A tyrosine with an arginine close by on either side lies on a strand of a NIPSNAP family protein from Nocardioides sp. HM61. That strand and the helices near it form the site for a helical minibinder of 94 residues. All structures and changes in binding described here are computed, not measured.

The target: MITCVIDYTIDPAKTADFERFAAEWIRLVNEHGGQHHGYFLPAEGASDRALALFTFPSLARYEEFRALFGEHPEFIAADRIRDESGCVVRYERTFMRPVFAGDSPTA

The starting binder: MSREEVEALIERVVDEVFPDDPERVAMLRRLKEEGRGLAIIIDALKNVLNRDEPNADAAMEILAEVAPSLNEYDRREVLRTIREYRERKRRRRQ

Computed backbone of the complex, before any changes:
Amino acid sequence: MITCVIDYTIDPAKTADFERFAAEWIRLVNEHGGQHHGYFLPAEGASDRALALFTFPSLARYEEFRALFGEHPEFIAADRIRDESGCVVRYERTFMRPVFAGDSPTA
Amino acid sequence: MSREEVEALIERVVDEVFPDDPERVAMLRRLKEEGRGLAIIIDALKNVLNRDEPNADAAMEILAEVAPSLNEYDRREVLRTIREYRERKRRRRQ
Repeated sequence: MITCVIDYTIDPAKTADFERFAAEWIRLVNEHGGQHHGYFLPAEGASDRALALFTFPSLARYEEFRALFGEHPEFIAADRIRDESGCVVRYERTFMRPVFAGDSPTA
Repeated sequence: MSREEVEALIERVVDEVFPDDPERVAMLRRLKEEGRGLAIIIDALKNVLNRDEPNADAAMEILAEVAPSLNEYDRREVLRTIREYRERKRRRRQ
């Protein structure tokens, strides 16, 4: 299993747009073989930082999902929310090995 | 990109961007053996630029060279990352 962690810098004036963007990405991940763990927006602390995490069974399955970016109409539409509003200033993706509640501690 | 092109990219990234990072080298070579990893390599190189890690200039050159071969999404995001990296480096020199 592999977890994609996305660290966002957002425009604090555009959190409503970012929430619409997040809702579409949660749906797309869940519909296309992943498990989305949620988007996390500022409550206390830095007002421009957000986090998203989702898990795929493998990097190969993630790459199949990734191939839809920029190609599948629903993925294009989801990114258009970001592009038209400017709610995402920048982002970074990293890939981490998850340990979930109830999981065996051995890999 | 073809499997052969991705494998060559992986070896170039190992040699030019992460020569002193044995954990990343081992991970990247596992991806090469599986015949996959383009998306992961692209994100890793973007992170090198965004964090201004060692060999960021080499990572930028690699991204610039492969950008025309990427899908529209990755090409757009890579070019944005390169543009922002160049702007940060220019401001730091002033």

Residues belong to the binder unless labelled as the target's.

## Glutamates at 73 and 80

Introduced into the starting binder, p.Tyr73Glu/p.Arg80Glu is a large predicted setback. On helix 5, Tyr73 rests against target Phe69 and hydrogen-bonds to target Tyr91 and Arg93. Glutamate gives this up to pair with target Arg82, uncomfortably near target Asp79. Position 80 also loses its hydrogen bond to the backbone of target Val89, so either mutation could be responsible.

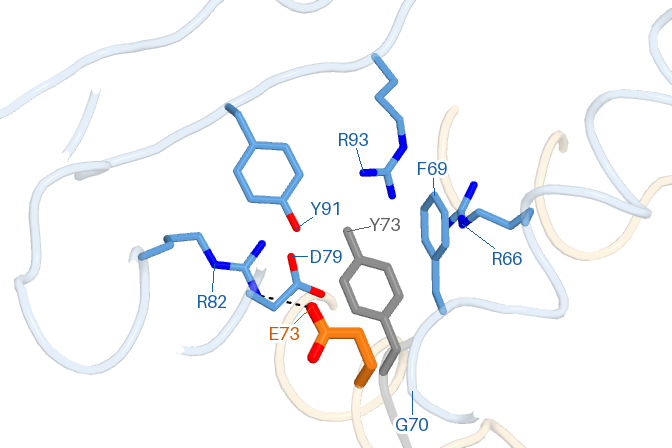
p.Tyr73Glu, with the old side chain in gray, the new one in orange, and target residues including Phe69, Asp79 and Arg82 in blue. Only one of the repeated predictions is pictured each time, with dashes for its possible hydrogen bonds; the text goes by what most predictions agree on, which may be fewer bonds.

## Arginines at 72 and 77

If p.Glu72Arg/p.Glu77Arg is made, the binder is expected to bind much worse. Glu77, on helix 5, forms a salt bridge with target Arg82 and a hydrogen bond with target Tyr91. Arginine reaches target Asp83 instead, but puts a positive charge beside target Arg82, a likely penalty. Arg72 only grazes target Gly70.

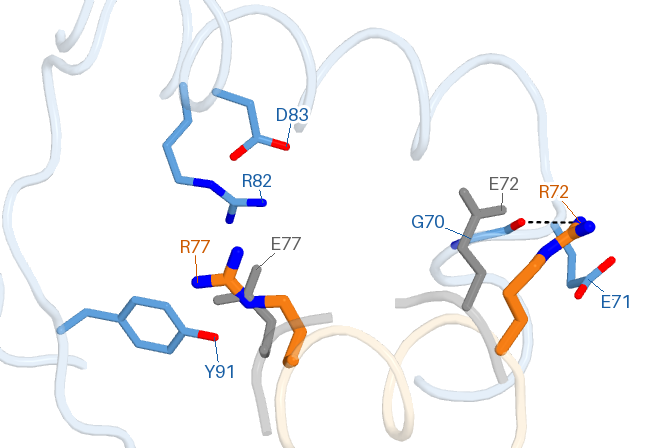
p.Glu72Arg/p.Glu77Arg with target Gly70, Arg82, Asp83 and Tyr91.

## Isoleucine at 77, histidine at 80

Against the starting design, p.Glu77Ile/p.Arg80His sharply lowers predicted affinity. Isoleucine cannot make the polar bonds of Glu77, and histidine has less reach than Arg80. The variant has no reliable modelled placement, so its contacts are unknown.

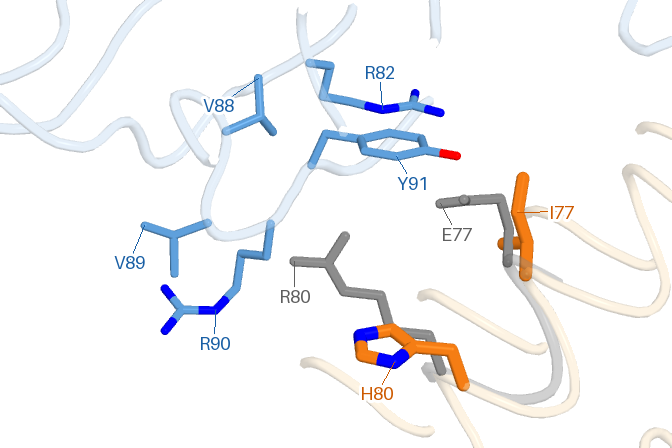
p.Glu77Ile/p.Arg80His with target Arg82, Val89 and Tyr91.

## Glutamine at 47, serine at 74

Our model suggests that p.Asn47Gln/p.Asp74Ser greatly hinders recognition. Asn47, on helix 3, hydrogen-bonds to the backbone of target Arg93, while Asp74 on helix 5 pairs with target Arg66. Lengthening the amide or removing the charge could each matter, but the resulting complex is too uncertain to tell.

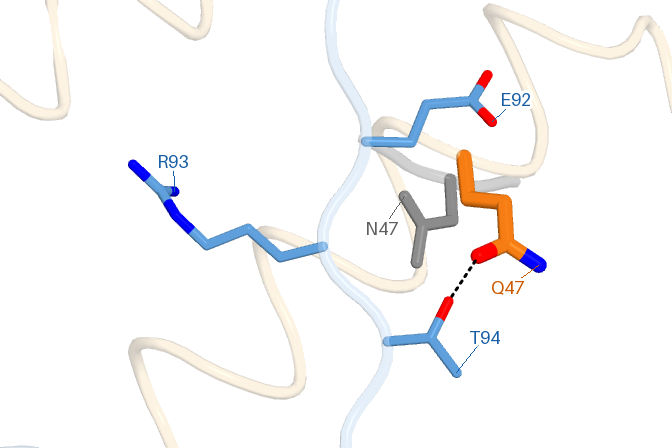
p.Asn47Gln with target Glu92, Arg93 and Thr94.

## Methionine at 32

p.Lys32Met is a predicted improvement and becomes the best design so far. Neither side chain keeps contact with the target from this spot on helix 2, so the effect is probably indirect. Nearby, Leu31 gains packing against target Ile2, and new hydrogen bonds join the backbones of Glu34 and Arg36 to target Ala60 and Glu63, respectively.

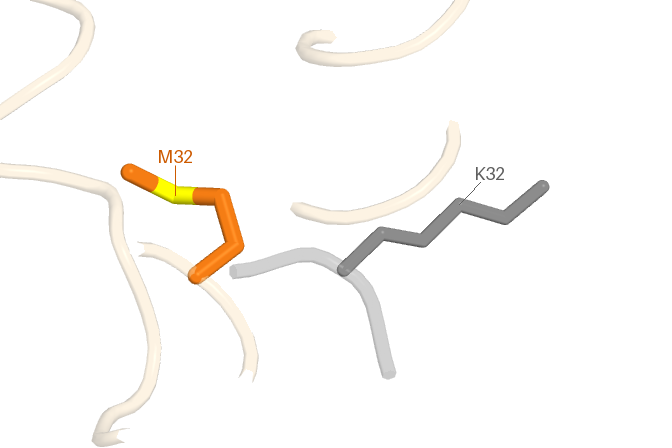
p.Lys32Met, with the old binder laid onto the new pose and no target residue close enough to draw.

## Glutamine at 34

With p.Glu34Gln, the binder should bind about equally well in the model, and the mutation is not kept. This helix 2 residue bonds to target Ala60 backbone to backbone, which glutamine does too. Its charge seems dispensable.

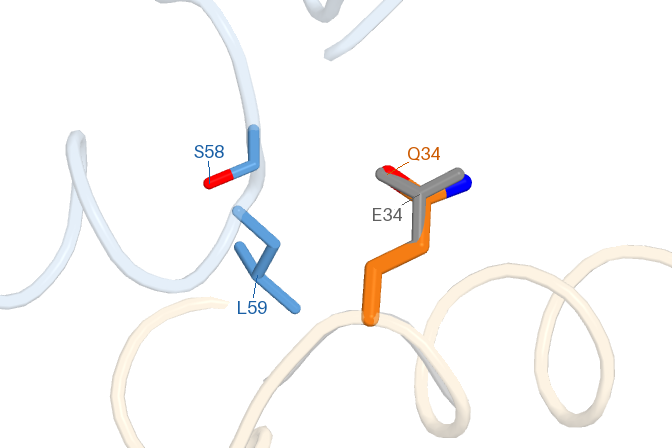
p.Glu34Gln with target Ser58 and Leu59.

## Histidines at 38 and 73

Relative to the best design so far, p.Leu38His/p.Tyr73His greatly lowers computed affinity. Position 38, on helix 3, only brushes target Glu63 either way. His73 still meets target Phe69, but the shorter side chain loses the hydrogen bond to target Arg93. The recent contacts of Leu31 with target Ile2 and Glu34 with target Ala60 also vanish, leaving the cause unresolved.

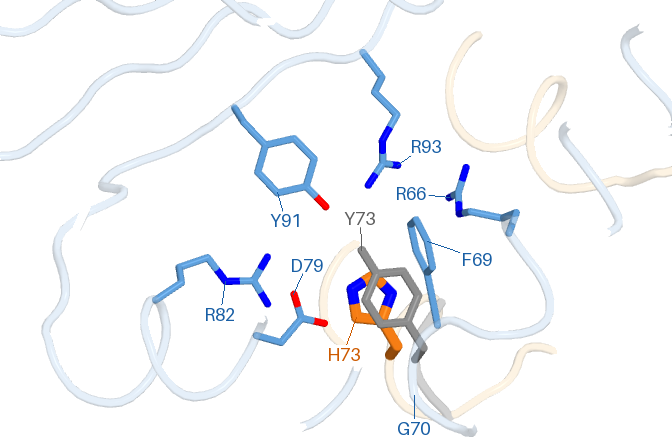
p.Tyr73His with target Phe69, Tyr91 and Arg93.

## Aspartates at 47 and 50

The model indicates that p.Asn47Asp/p.Asn50Asp strongly hinders recognition. Asp47 loses the hydrogen bond to the backbone of target Arg93, plausibly because aspartate lacks asparagine's donor group. One turn along helix 3, Asp50 replaces a glancing contact with a negative charge near target Glu92.

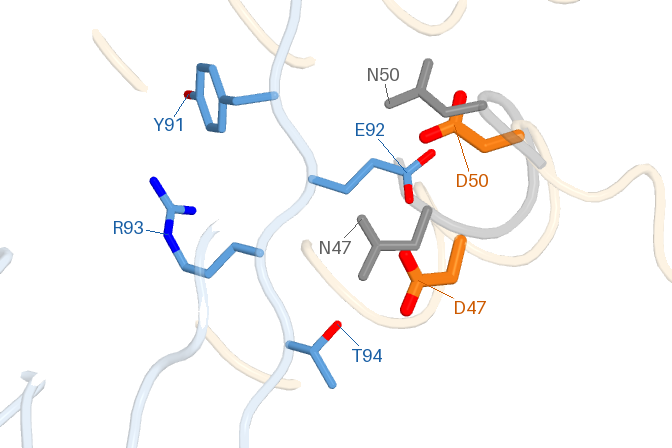
p.Asn47Asp/p.Asn50Asp with target Tyr91, Glu92 and Arg93.

## Aspartate at 34, glycine at 39

In this binder, p.Glu34Asp/p.Ala39Gly is a predicted setback. Asp34 lets go of target Ala60, and glycine removes the methyl group that Ala39, on helix 3, sets against target Arg66. The backbones of Arg36 and Gly37 also release target Glu63. Both new residues favor helices less, which may loosen this stretch.

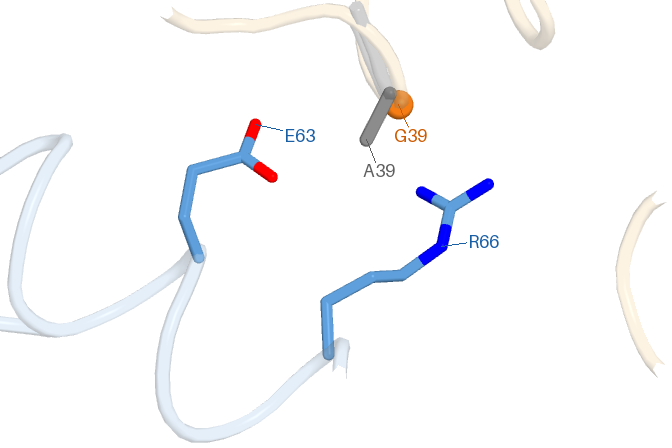
p.Ala39Gly with target Glu63 and Arg66.

## Threonine at 34, glutamate at 39

If p.Glu34Thr/p.Ala39Glu is made, predicted binding stays about the same, and the pair is set aside. Thr34 retains the backbone bond to target Ala60, and Glu39 still lies against target Arg66, although near the like charge of target Glu63. Tyr73 loses its bond to target Arg93, so that loss need not be costly.

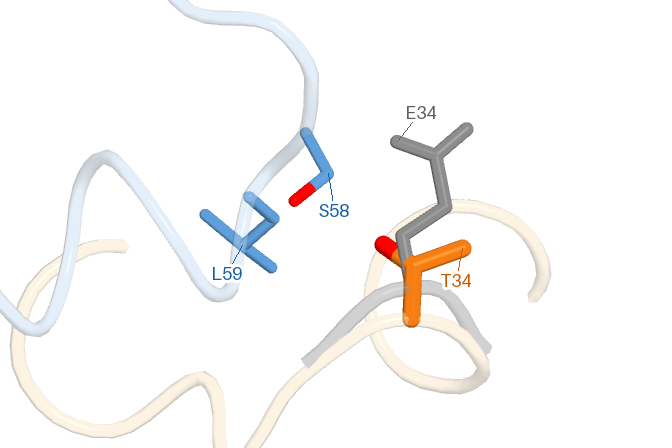
p.Glu34Thr with target Ser58 and Leu59.

## Tyrosine at 36, glutamine at 84

Compared with the best design so far, p.Arg36Tyr/p.Glu84Gln raises predicted affinity, and both mutations are carried forward. Arg36, in the loop before helix 3, holds target Glu63 through its backbone, whereas tyrosine spreads over target Leu59, Ala60 and Glu63. On helix 5, Glu84 has no lasting contact, but glutamine, which can donate hydrogen bonds, engages the backbone of target Val89. Asn50 also gains a bond to the backbone of target Tyr91. Either mutation may contribute.

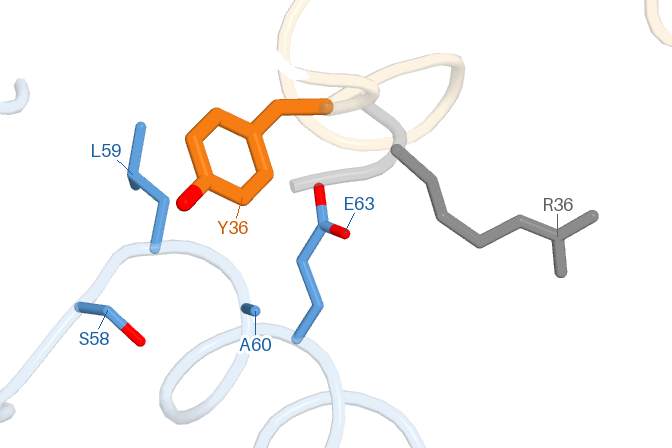
p.Arg36Tyr with target Leu59, Ala60 and Glu63.

## Valine at 36, tryptophan at 50

Our model suggests that p.Tyr36Val/p.Asn50Trp hinders recognition. The smaller Val36 reaches only target Leu59. Trp50 still lies against target Arg90 and Glu92, but trades asparagine's bond to the backbone of target Tyr91 for one involving target Arg90. Gln84 loses target Val89 as well, perhaps because the bulky ring disturbs the fit along the strand.

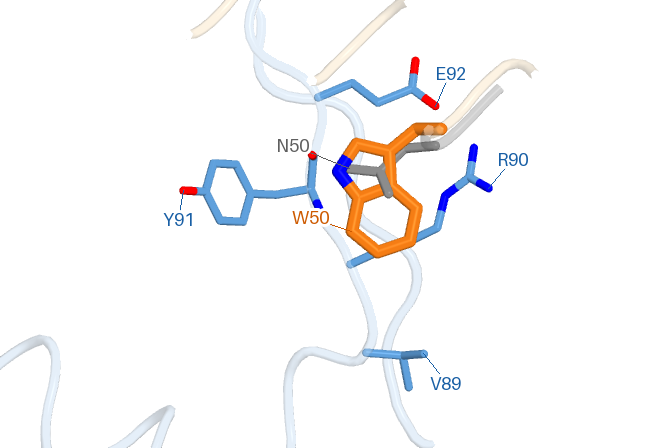
p.Asn50Trp with target Arg90, Tyr91 and Glu92.

## Lysine at 36

p.Tyr36Lys is a neutral change for predicted binding, so tyrosine stays. The long lysine chain lies along target Ala60, Glu63 and Glu64. An aromatic ring is apparently not required in this loop.

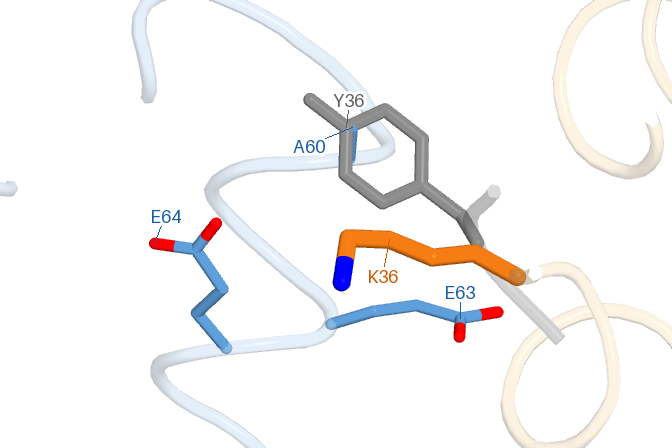
p.Tyr36Lys with target Ala60, Glu63 and Glu64, the old binder laid onto the new pose.

## Arginine at 77

With p.Glu77Arg, the binder is predicted to bind far worse. Arginine again abandons the bonds to target Arg82 and Tyr91 and pairs with target Asp83, while Arg80 loses its own salt bridge to that aspartate. Made alone, the charge reversal is enough for a large loss, probably helped by repulsion from target Arg82.

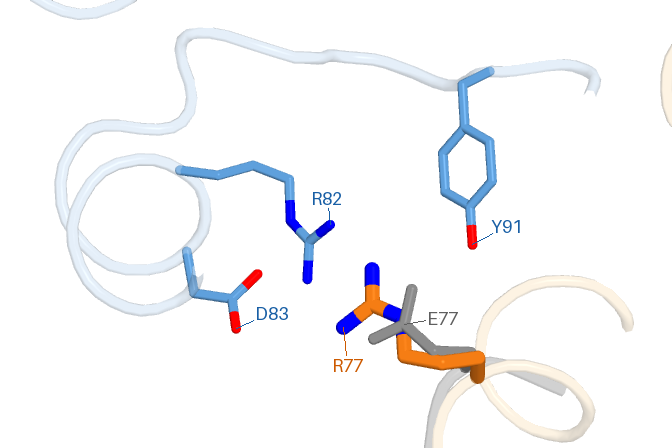
p.Glu77Arg with target Arg82, Asp83 and Tyr91.

## Tryptophan at 74, asparagine at 80

Set against the best design so far, p.Asp74Trp/p.Arg80Asn steeply lowers modelled affinity. Trp74 leans on target Arg66 and Phe69 but cannot replace the aspartate's salt bridge to target Arg66. Asn80 gives up the pairing with target Asp83. The added packing seems a poor exchange for these charge pairs.

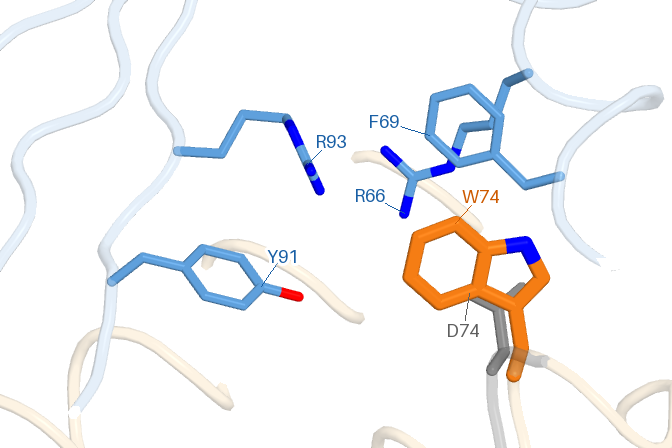
p.Asp74Trp with target Arg66 and Phe69.

## Threonine at 36, arginine at 77

The model suggests that p.Tyr36Thr/p.Glu77Arg severely hinders recognition. Thr36 swaps tyrosine's packing for hydrogen bonding to target Glu63, and Arg77 once more sits beside target Arg82. Since p.Glu77Arg alone gives a large predicted loss, this says little about threonine.

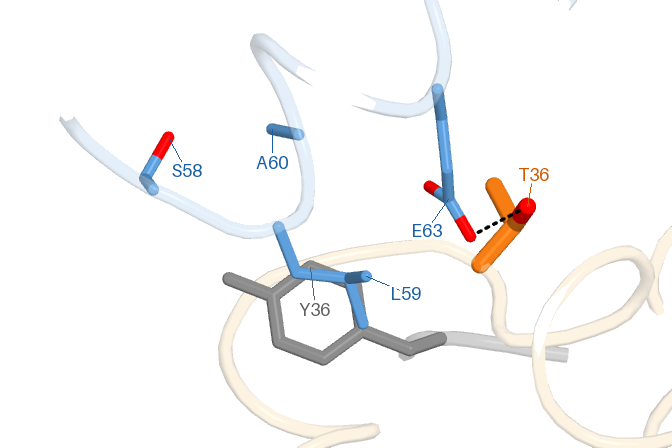
p.Tyr36Thr with target Leu59, Ala60 and Glu63.

## Glutamines at 47 and 51

Introduced together, p.Asn47Gln/p.Arg51Gln is a major predicted setback. Beforehand, both helix 3 residues touch target Glu92, and Asn47 bonds to the backbone of target Arg93. Afterwards, the model cannot place the binder with confidence. That happens in both variants carrying Gln47, hinting that the amide's length matters, though the mutation is never tested alone.

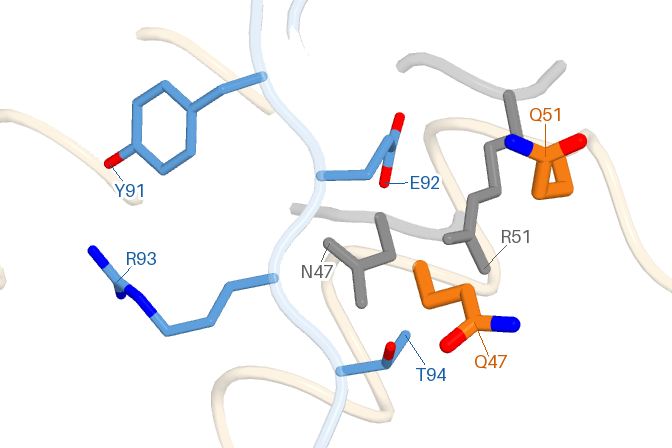
p.Asn47Gln/p.Arg51Gln with target Glu92 and Arg93.

## Valine at 39, methionine at 46

If p.Ala39Val/p.Lys46Met is made, the binder is expected to bind better, and both mutations are kept. Valine preserves the packing against target Arg66. Lys46, on helix 3, hydrogen-bonds to target Tyr91 but sits near target Arg66 and Arg93. Methionine gives up that bond and removes the positive charge, which may be a worthwhile trade. Leu31 and Ile40 regain target Ile2 and Leu59, respectively, while Tyr36 shifts from packing to a backbone bond with target Glu63. The two mutations' contributions cannot be separated.

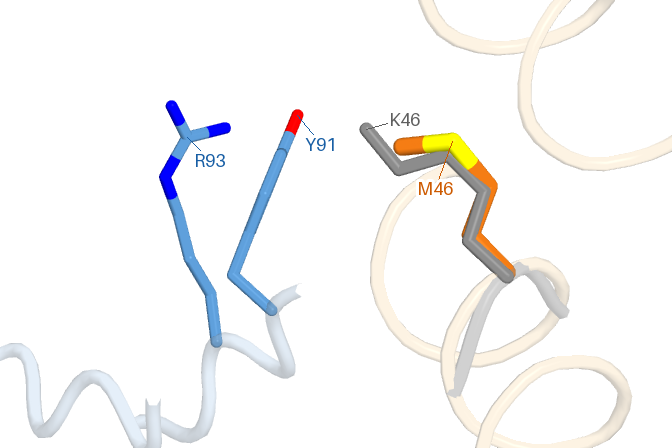
p.Lys46Met with target Tyr91 and Arg93.

That last variant is the best overall. It carries p.Lys32Met/p.Arg36Tyr/p.Ala39Val/p.Lys46Met/p.Glu84Gln and is predicted to bind far better than the start, with a confidently modelled interface.

The final binder: MSREEVEALIERVVDEVFPDDPERVAMLRRLMEEGYGLVIIIDALMNVLNRDEPNADAAMEILAEVAPSLNEYDRREVLRTIRQYRERKRRRRQ

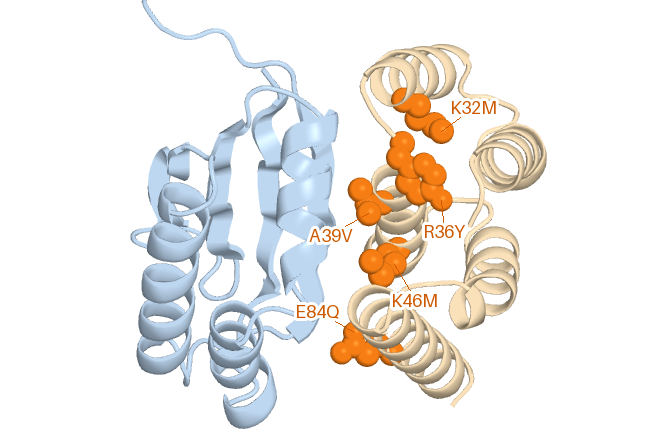
The final complex, with the target in pale blue, the binder in pale orange, and side chains that differ from the start as orange spheres.

The predictions favor a binder that meets this target's arginines with acids: Glu77 for target Arg82, Asp74 for target Arg66, and Asp43, never varied, for target Arg66 and Arg93. Along the target's strand they favor neutral amides at 47, 50 and 84, which bond to its backbone. Tyr73 covers target Phe69, while the nonpolar Leu31 and Ile40 cover target Leu59 and Phe95. Position 39 appears to want a side chain to rest on target Arg66, and position 36 accepts tyrosine or lysine.

The clearest thing to avoid is a positive charge at 77. Evidence from paired mutations also argues against lysine at 46, acids facing target Glu92, glycine at 39, and replacing Asn47, Tyr73, Asp74 or Arg80. Positions just outside the interface deserve attention too, since methionine at 32 improves predicted binding without a steady contact of its own.